# Antibody variants against leopard shark parvalbumin alpha

The target is parvalbumin alpha, a small calcium-binding protein from *Triakis semifasciata*, and the binder is an antibody Fv.

Target sequence: PMTKVLKADDINKAISAFKDPGTFDYKRFFHLVGLKGKTDAQVKEVFEILDKDQSGFIEEEELKGVLKGFSAHGRDLNDTETKALLAAGDSDHDGKIGADEFAKMVAQA

Starting design: VH: QITLKESGPTLVKPTQTLTLTCTVSGFPPDDLTAHWIRQPPGKALEWLGVIYEGDFKEYNAAFMSRLTITKDNSKNQVVLTMNNMDPVDTATYYCARLGDFREDFAYWGQGTLVTVSS VL: DIQMTQSPSSLSASVGDRVTITCKASQDIDDDLAWYQQKPGKAPKLLIYDASTRQTGVPDRFSGSGYGTDFTFTISSLQPEDIATYFCQQSNWDVYTFGQGTKLEIK

Predicted starting complex, target first:
Amino acid sequence: PMTKVLKADDINKAISAFKDPGTFDYKRFFHLVGLKGKTDAQVKEVFEILDKDQSGFIEEEELKGVLKGFSAHGRDLNDTETKALLAAGDSDHDGKIGADEFAKMVAQA
Amino acid sequence: QITLKESGPTLVKPTQTLTLTCTVSGFPPDDLTAHWIRQPPGKALEWLGVIYEGDFKEYNAAFMSRLTITKDNSKNQVVLTMNNMDPVDTATYYCARLGDFREDFAYWGQGTLVTVSS
Amino acid sequence: DIQMTQSPSSLSASVGDRVTITCKASQDIDDDLAWYQQKPGKAPKLLIYDASTRQTGVPDRFSGSGYGTDFTFTISSLQPEDIATYFCQQSNWDVYTFGQGTKLEIK
């Protein structure tokens, strides 16, 4: 579970901060959830938890539900939020986010 | 060392507003995350709500119409305000904080008994 | 909300006895369950988290087990200082809810 890597209050805080549709900001979210201060190994662990089918990638449909990967009570992102997040992380334009791209997103946040 | 301490009135009349303060120390600056939990005499604990770092809040739906949680970073205080008190609200009120990486309450204040009576 | 039902409500036992308390959740909560000790006039003290893991500093006579809906808390050899009320708490990503408690007395 995500609480093995991130503090429960940080997860709950971050989910609460973006509960209103259309307000999601991935850079603020990564700061609030406590991911910015983590090691590369911990960031990879978070990616692996989010990559539920273990494909090595998070695809657009999985990004829609990315908040649920942090907490079961997370809302779905709307289409605008999902596409913005994908655009921020999909640097090679293959329509999905790999572990290295995810780590870069965390580092640049 | 993390400490939490509740303070405020011990007697409130029905319909009045309760204000309780939780003084928080031993956390990093500006991290005054605190939960409020109450225990009516002889009954189960009830989670009321939480204020996080950055003024983000969540309330138990059963209480949200009467409940406000705020903080004062300059005084290291978290403040509970509960409107329209009733004798059934008689309880010991605690502030508490989760343990790292878990959703169990590892840190508790000593509690303050609030009696709601004419 | 997830309801937590404890059994028994009260219990008398002798020093040295094995004490068992159960907690039943109204729906599956995996292992997201904690056990607390509360002495009269004091705040609760966390003993067990994640159903079976002892908090730092908690004596090994205290243990927990269970997964899903049925959970057990055990004191392997009751000591005089263990007089208290014990209760469970679930944290399965909804409103935190607590059992009503089991009052433990020495006879």

The site centres on the target's helical residues A8, D9, N12, K13, S16 and A17, flanked by V5, L6, K7, L32 and the loop residue H73. Binder residues are labelled heavy or light, and unlabelled residues belong to the target. Numbering runs sequentially along each chain.

All structures, and every verdict on whether a change helps, harms or preserves binding, are computed rather than measured. Each variant is built on and compared with the incumbent, the best design so far.

## 1. Heavy E58D and heavy F101Y

Heavy E58, in CDR-H2, hydrogen-bonds to S16, while heavy F101, in CDR-H3, lies against V5, L6 and K7. The variant scores far below the starting design, which is kept. No reliable complex is predicted, so contacts cannot explain why two conservative changes cost so much.

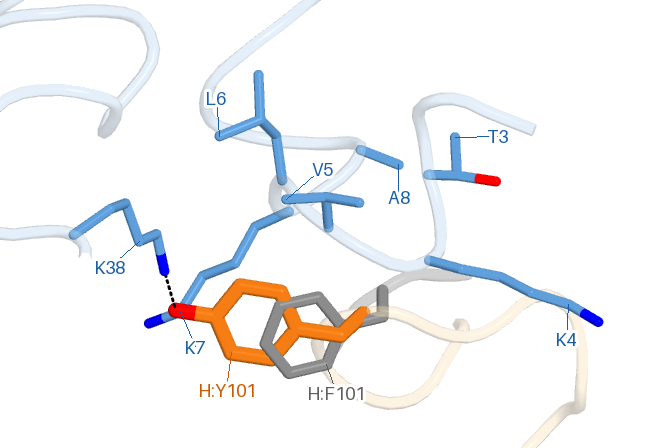
Heavy F101Y near target T3 to A8, with the old side chain gray, the new one orange and target residues blue. Each close-up shows one of several predicted models, with close polar atoms joined by dashes; the text counts only contacts that most of the models share.

## 2. Heavy F56I and light W93S

Heavy F56 (CDR-H2) covers K13, A17 and L32, and light W93 (CDR-L3) makes a backbone hydrogen bond to H73. Predicted binding is improved, and both changes are carried forward. Heavy I56 adds S16 to its contacts, light S93 only grazes H73, and heavy E58 gains a salt bridge to K19, although heavy D100 loses one to K7. Smaller side chains may let the antibody settle better along the helix.

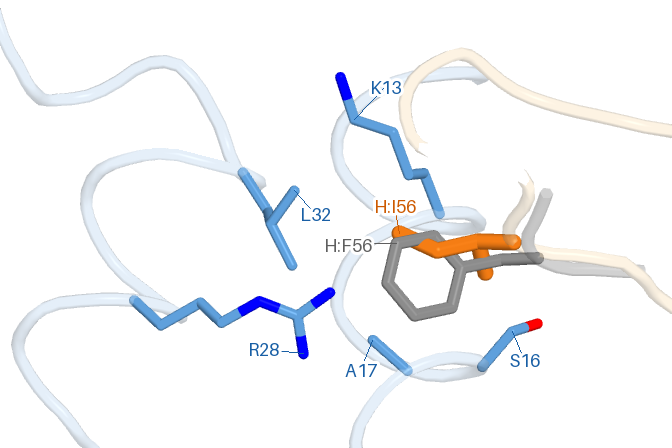
Heavy F56I among target K13, S16, A17, R28 and L32.

## 3. Heavy I56E and heavy F101N

Heavy I56 rests on K13, S16, A17 and L32, and heavy F101 spans T3, V5, L6 and K7. The modelled interface deteriorates sharply, and the incumbent stays. Heavy E56 forms a salt bridge with R28 but leaves S16 and L32, while heavy N101 retains only T3. The new ion pair probably cannot repay the packing lost at two sites.

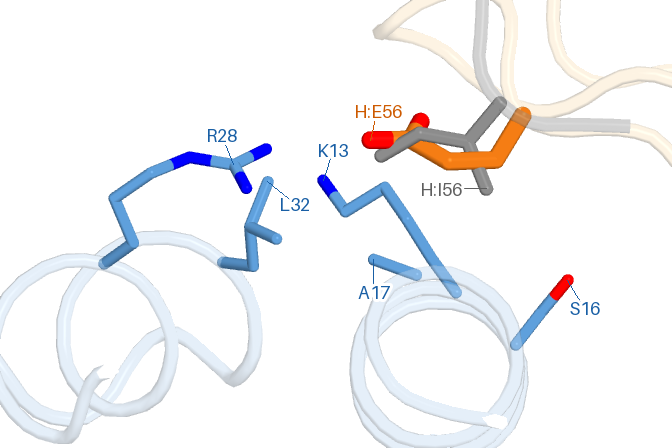
Heavy I56E beside target K13, A17, R28 and L32.

## 4. Heavy E103L and light D32E

Heavy E103 (CDR-H3) hydrogen-bonds to N12, whereas light D32 (CDR-L1) has no persistent target contact. Predicted binding is essentially unchanged, and the pair is not adopted. Heavy L103 trades the hydrogen bond for packing on A8, apparently an even exchange, and light E32 finds no steady partner.

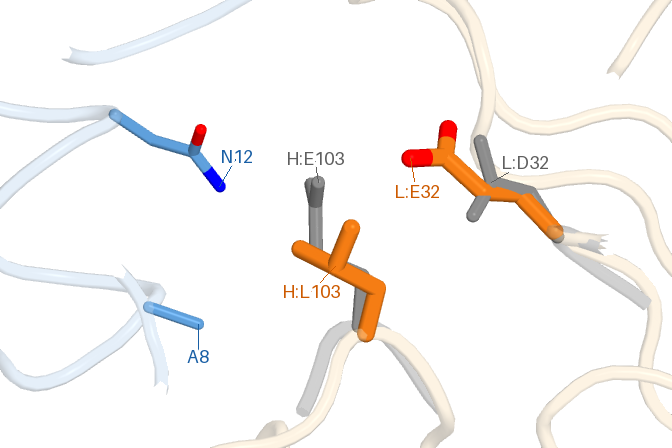
Heavy E103L and light D32E, shown with target A8 and N12.

## 5. Heavy I56S and heavy L98R

Heavy I56 occupies the patch around A17 and L32, and heavy L98 (CDR-H3) sits against D9. This variant scores far below the incumbent and is dropped. Its placement on the target is uncertain. Serine may be too small for the patch, or arginine too bulky beside D9 despite its complementary charge.

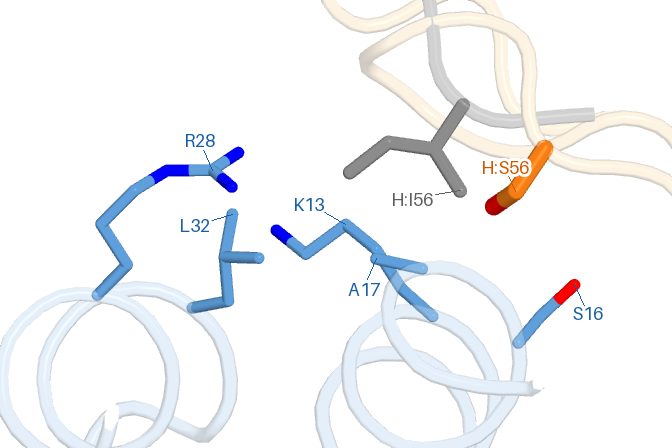
Heavy I56S with target K13, S16, A17 and L32.

## 6. Heavy D100W and heavy F101Q

In CDR-H3, heavy D100 touches K7 and shares a main-chain hydrogen bond with A8, while heavy F101 covers T3 and V5 to K7. Predicted binding is reduced, so neither change is kept. Heavy W100 preserves both contacts, but heavy Q101 turns to hydrogen bonds with T3 and K4, abandoning V5 to K7. Polar bonds may be a poor substitute for the ring's broad packing.

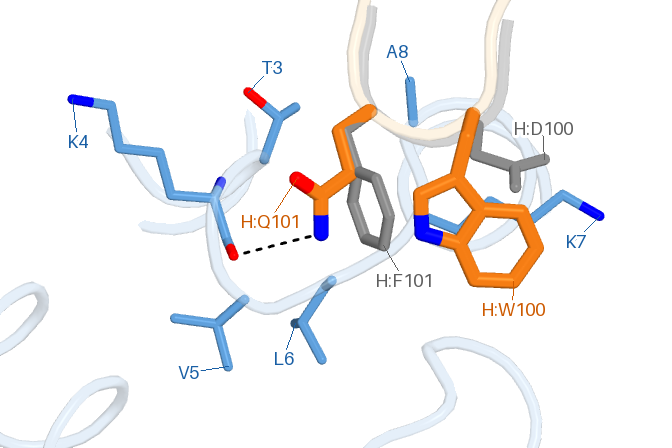
Heavy F101Q and heavy D100W along target T3 to A8.

## 7. Heavy E53P and heavy R102T

Heavy E53 (CDR-H2) forms a salt bridge with K13, and heavy R102 (CDR-H3) brushes A8. The variant scores about level with the incumbent, which remains. Both new residues make only marginal contact. The K13 bridge is lost, perhaps offset by a new one between heavy D31 and K7.

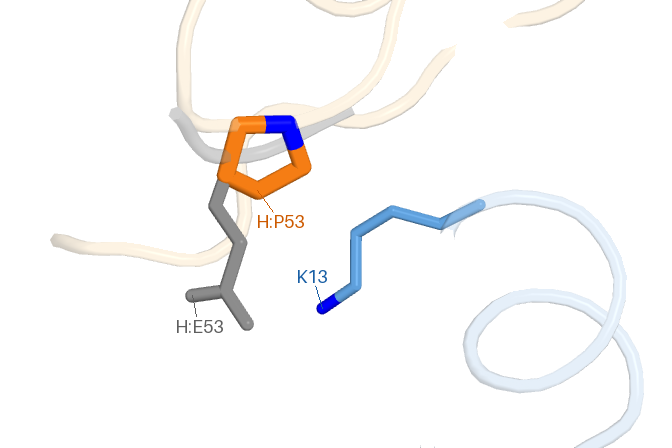
Heavy E53P next to target K13.

## 8. Heavy E58D and heavy E103L

Heavy E58 engages S16 and K19, and heavy E103 hydrogen-bonds to N12. The modelled interface is about as good as before, and the incumbent holds. Heavy D58 keeps both the hydrogen bond and the salt bridge, suggesting that the shorter acid has enough reach. Heavy L103 lies on T3 and A8.

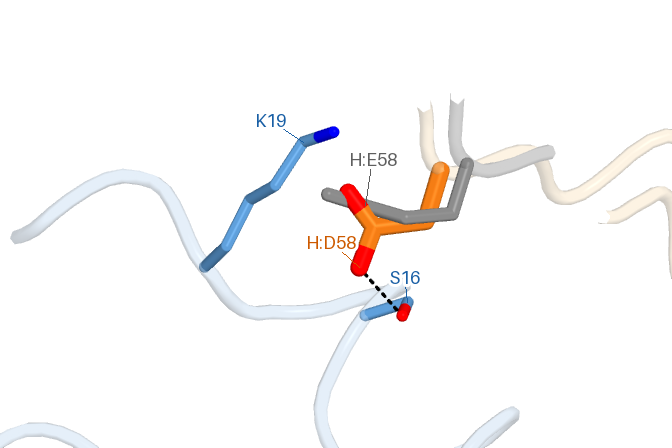
Heavy E58D with target S16 and K19.

## 9. Heavy K57D and heavy F101N

Heavy K57 (CDR-H2) scarcely reaches K19, whereas heavy F101 contacts T3, V5, L6 and K7. Predicted binding is greatly reduced, and the pair is discarded. No dependable pose emerges. Removal of the ring is a plausible cause, as in variant 3, although the charge reversal may contribute.

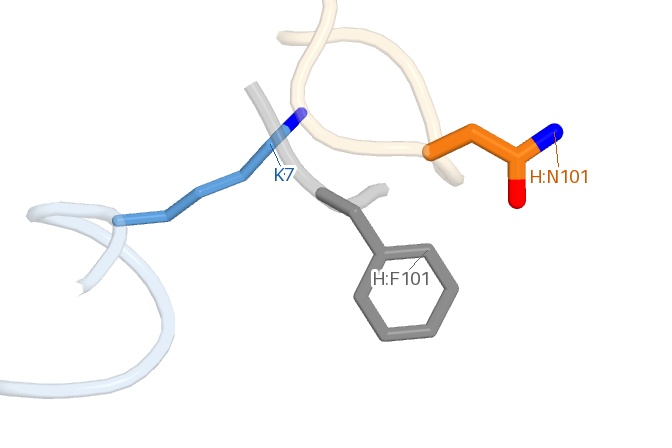
Heavy F101N near target K7, with the old binder laid onto the new pose.

## 10. Heavy R102I and light D32E

Heavy R102 only skims A8, and light D32 has no steady target partner. The modelled interface improves, making this variant the incumbent. The new side chains are just as peripheral, but heavy L98 gains A8, and heavy E103 exchanges its N12 hydrogen bond for contact with T3. The benefit may be indirect, through the shape of CDR-H3, and neither change is tested alone.

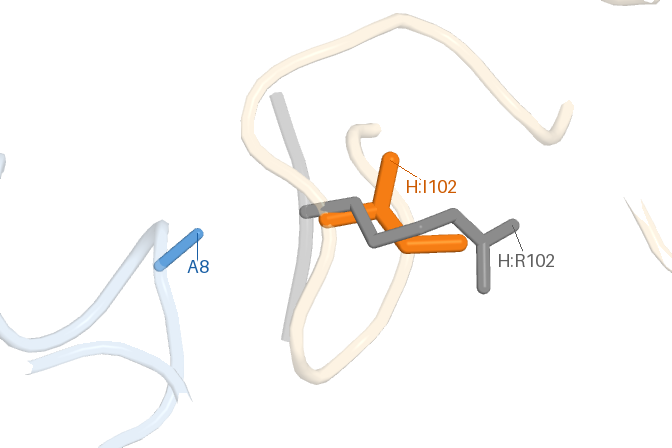
Heavy R102I beside target A8.

## 11. Heavy Y52D and heavy R97N

Heavy Y52 (CDR-H2) lies across D9, N12 and K13, while heavy R97 (CDR-H3) is at the edge of D9. The result scores far below the incumbent and is set aside. The complex cannot be modelled with confidence. Replacing a central ring with an acid near D9 could both remove packing and introduce repulsion.

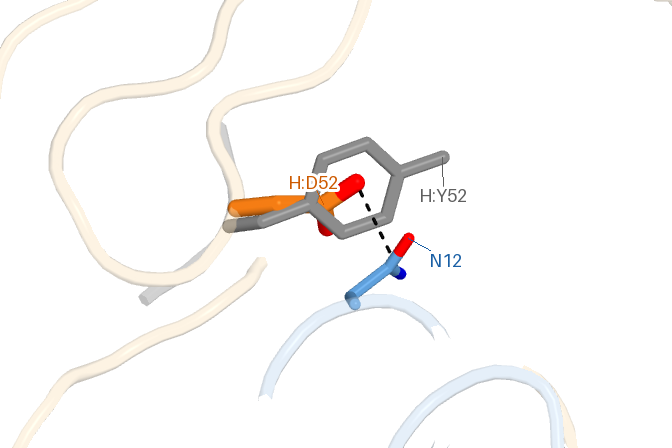
Heavy Y52D near target N12, with the old binder superimposed on the new pose.

## 12. Heavy D100Y and light S93H

Heavy D100 makes its main-chain bond to A8, and light S93 lightly touches H73. Predicted binding is reduced, leaving the incumbent in place. Heavy Y100 keeps the bond and leans on K7, while light H93 stays marginal. Heavy F101 loses K7 and heavy E58 loses S16, suggesting that the added bulk disturbs existing contacts.

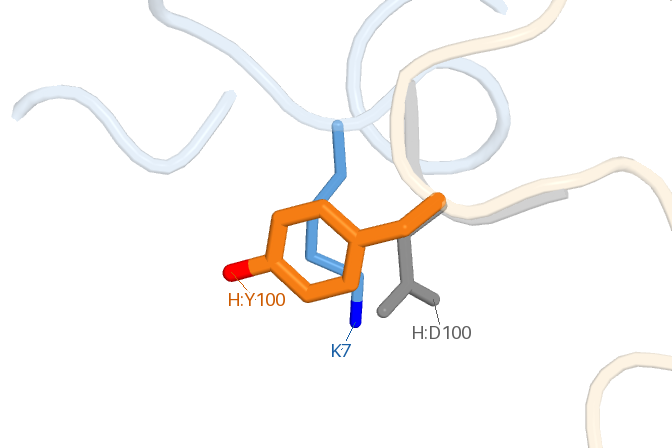
Heavy D100Y next to target K7.

## 13. Heavy H35R and heavy I56D

Heavy H35 (CDR-H1) hydrogen-bonds to D9, and heavy I56 covers K13, S16, A17 and L32. Predicted binding hardly moves, and the changes are not retained. Heavy R35 forms a salt bridge with D9, whereas heavy D56 keeps only faint contact with K13 and A17. A gain at one site may mask a loss at the other.

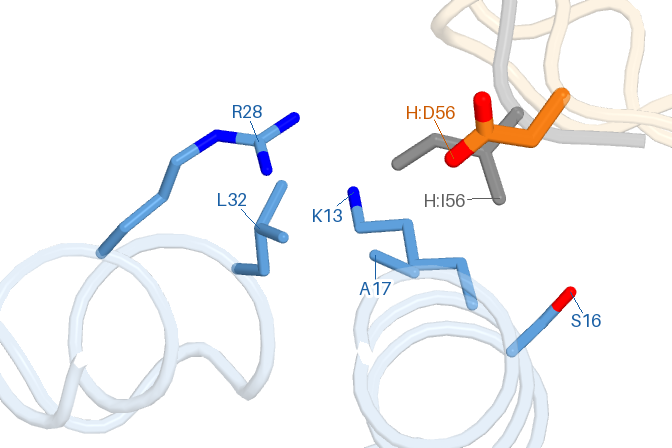
Heavy I56D among target K13, S16, A17 and L32.

## 14. Heavy Y52W and heavy E53G

Heavy Y52 rests on D9, N12 and K13, and heavy E53 pairs with K13. The variant scores on a par with the incumbent, which stays. Heavy W52 covers the same residues, so another aromatic ring seems acceptable. The K13 bridge and the heavy H35 bond to D9 disappear, possibly balanced by salt bridges from heavy D31 to K7 and heavy R97 to D9.

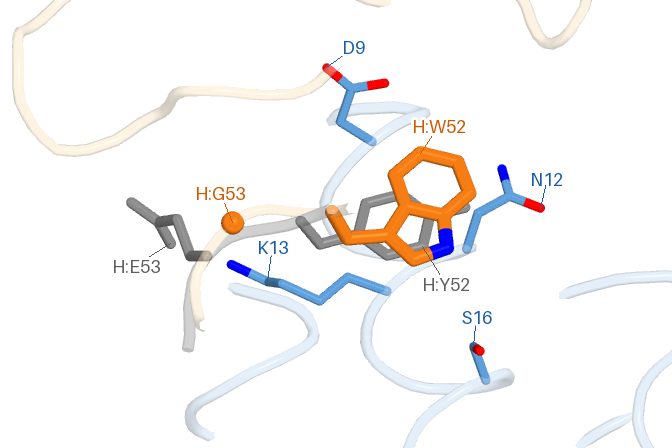
Heavy Y52W and heavy E53G with target D9, N12, K13 and S16.

## 15. Heavy F101E and heavy I102F

Heavy F101 lies along T3, V5, L6 and K7, while heavy I102 grazes A8. The modelled interface deteriorates, and both changes are dropped. Heavy E101 makes a backbone hydrogen bond to T3 and a salt bridge to K4, and heavy F102 remains peripheral. The lost packing probably matters, as may the loss of D9 contacts by heavy H35 and heavy Y52.

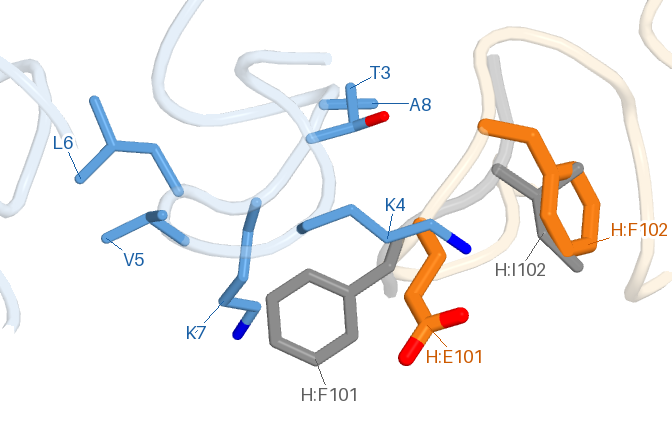
Heavy F101E and heavy I102F along target T3 to A8.

## 16. Heavy L98W and light N92Y

Heavy L98 sits on A8 and D9, and light N92 (CDR-L3) just reaches A72 and H73. This pair scores below the incumbent and is not kept. Heavy W98 extends to N12, while light Y92 meets A72 and forms a backbone hydrogen bond to H73. However, heavy H35 and heavy Y52 lose D9, so the larger rings may crowd the interface.

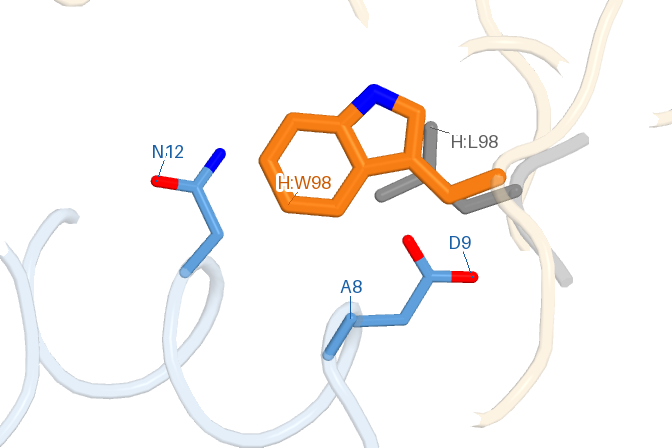
Heavy L98W beside target A8, D9 and N12.

## 17. Heavy D100Q and light D94T

Heavy D100 bonds to the A8 backbone, and light D94 (CDR-L3) rests against H73. Predicted binding is reduced, and the incumbent stands. Both contacts survive and heavy Q100 adds K7, so the contacts do not explain the decline. Removing two negative charges near a lysine-rich surface is one possible cause.

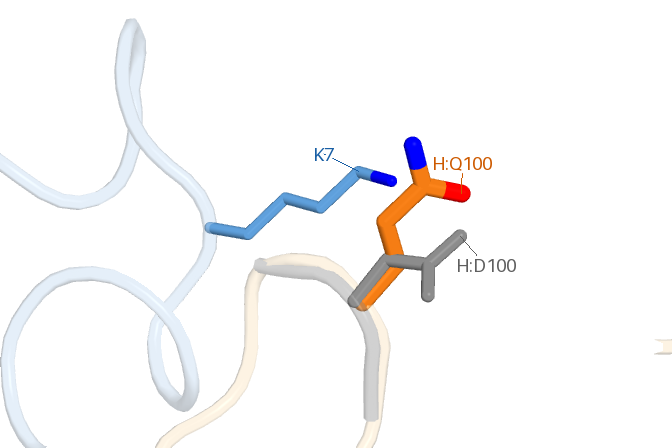
Heavy D100Q with target K7.

## 18. Heavy E103H and light S93T

Heavy E103 contacts T3, and light S93 brushes H73. The modelled interface neither improves nor deteriorates appreciably, so the incumbent is retained. Heavy H103 adds A8, light T93 stays marginal, and light D94 gains a salt bridge to K19. These additions appear to bring little net benefit.

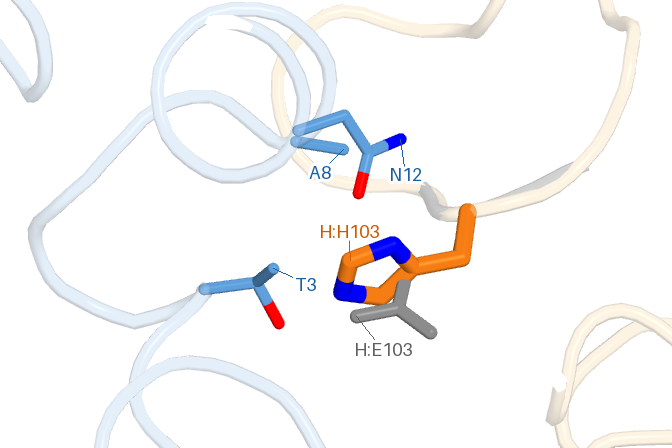
Heavy E103H near target T3, A8 and N12.

## 19. Heavy E58D and heavy F101Y

Heavy E58 holds S16 and K19, while heavy F101 covers T3, V5, L6 and K7. The variant scores above the incumbent and replaces it. Heavy D58 retains the hydrogen bond and salt bridge, and heavy Y101 packs against the same residues, leaving the gain unexplained by contacts. The same pair scores far below the start in variant 1, so its effect seems to depend on the changes adopted since.

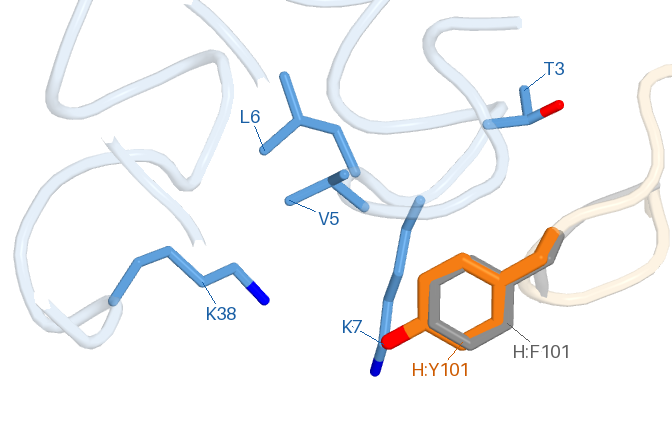
Heavy F101Y with target T3, V5, L6, K7 and K38.

## The final design and what the target favors

Variant 19 is the best overall. It carries heavy F56I, heavy E58D, heavy F101Y, heavy R102I, light D32E and light W93S. It scores far above the start, and its interface is predicted with confidence.

Final design: VH: QITLKESGPTLVKPTQTLTLTCTVSGFPPDDLTAHWIRQPPGKALEWLGVIYEGDIKDYNAAFMSRLTITKDNSKNQVVLTMNNMDPVDTATYYCARLGDYIEDFAYWGQGTLVTVSS VL: DIQMTQSPSSLSASVGDRVTITCKASQDIDDELAWYQQKPGKAPKLLIYDASTRQTGVPDRFSGSGYGTDFTFTISSLQPEDIATYFCQQSNSDVYTFGQGTKLEIK

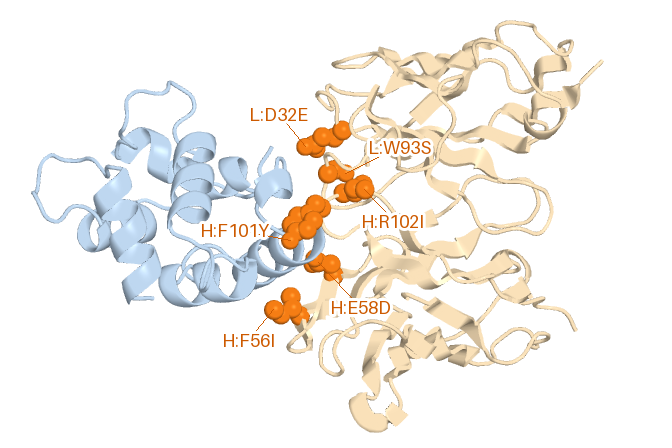
The final complex, with the target pale blue, the binder pale orange and side chains that differ from the start as orange spheres.

The predictions favor an interface carried mainly by the heavy chain, although paired changes make each positional preference an inference. Heavy 101 is best filled by an aromatic ring over T3 and V5 to K7, and heavy 52 by another across D9, N12 and K13. Aliphatic side chains suit heavy 56, against A17 and L32, and heavy 98, against A8 and D9.

Polar contacts surround this packing. An acid at heavy 58 serves both S16 and K19, heavy H35 hydrogen-bonds to D9, and heavy E53 makes a seemingly dispensable salt bridge with K13. Heavy 100 bonds to A8 through its backbone, yet aspartate is preferred, since every variant replacing it scores lower. Light Y96 hydrogen-bonds to N12 and light D94 touches H73, while heavy 103 tolerates varied side chains.

The predictions argue against exchanging the aromatic rings for acids or amides, enlarging heavy 98, or making heavy 56 polar without compensation elsewhere. They favor preserving the packing along the helix and the segment before it over adding contacts that displace it.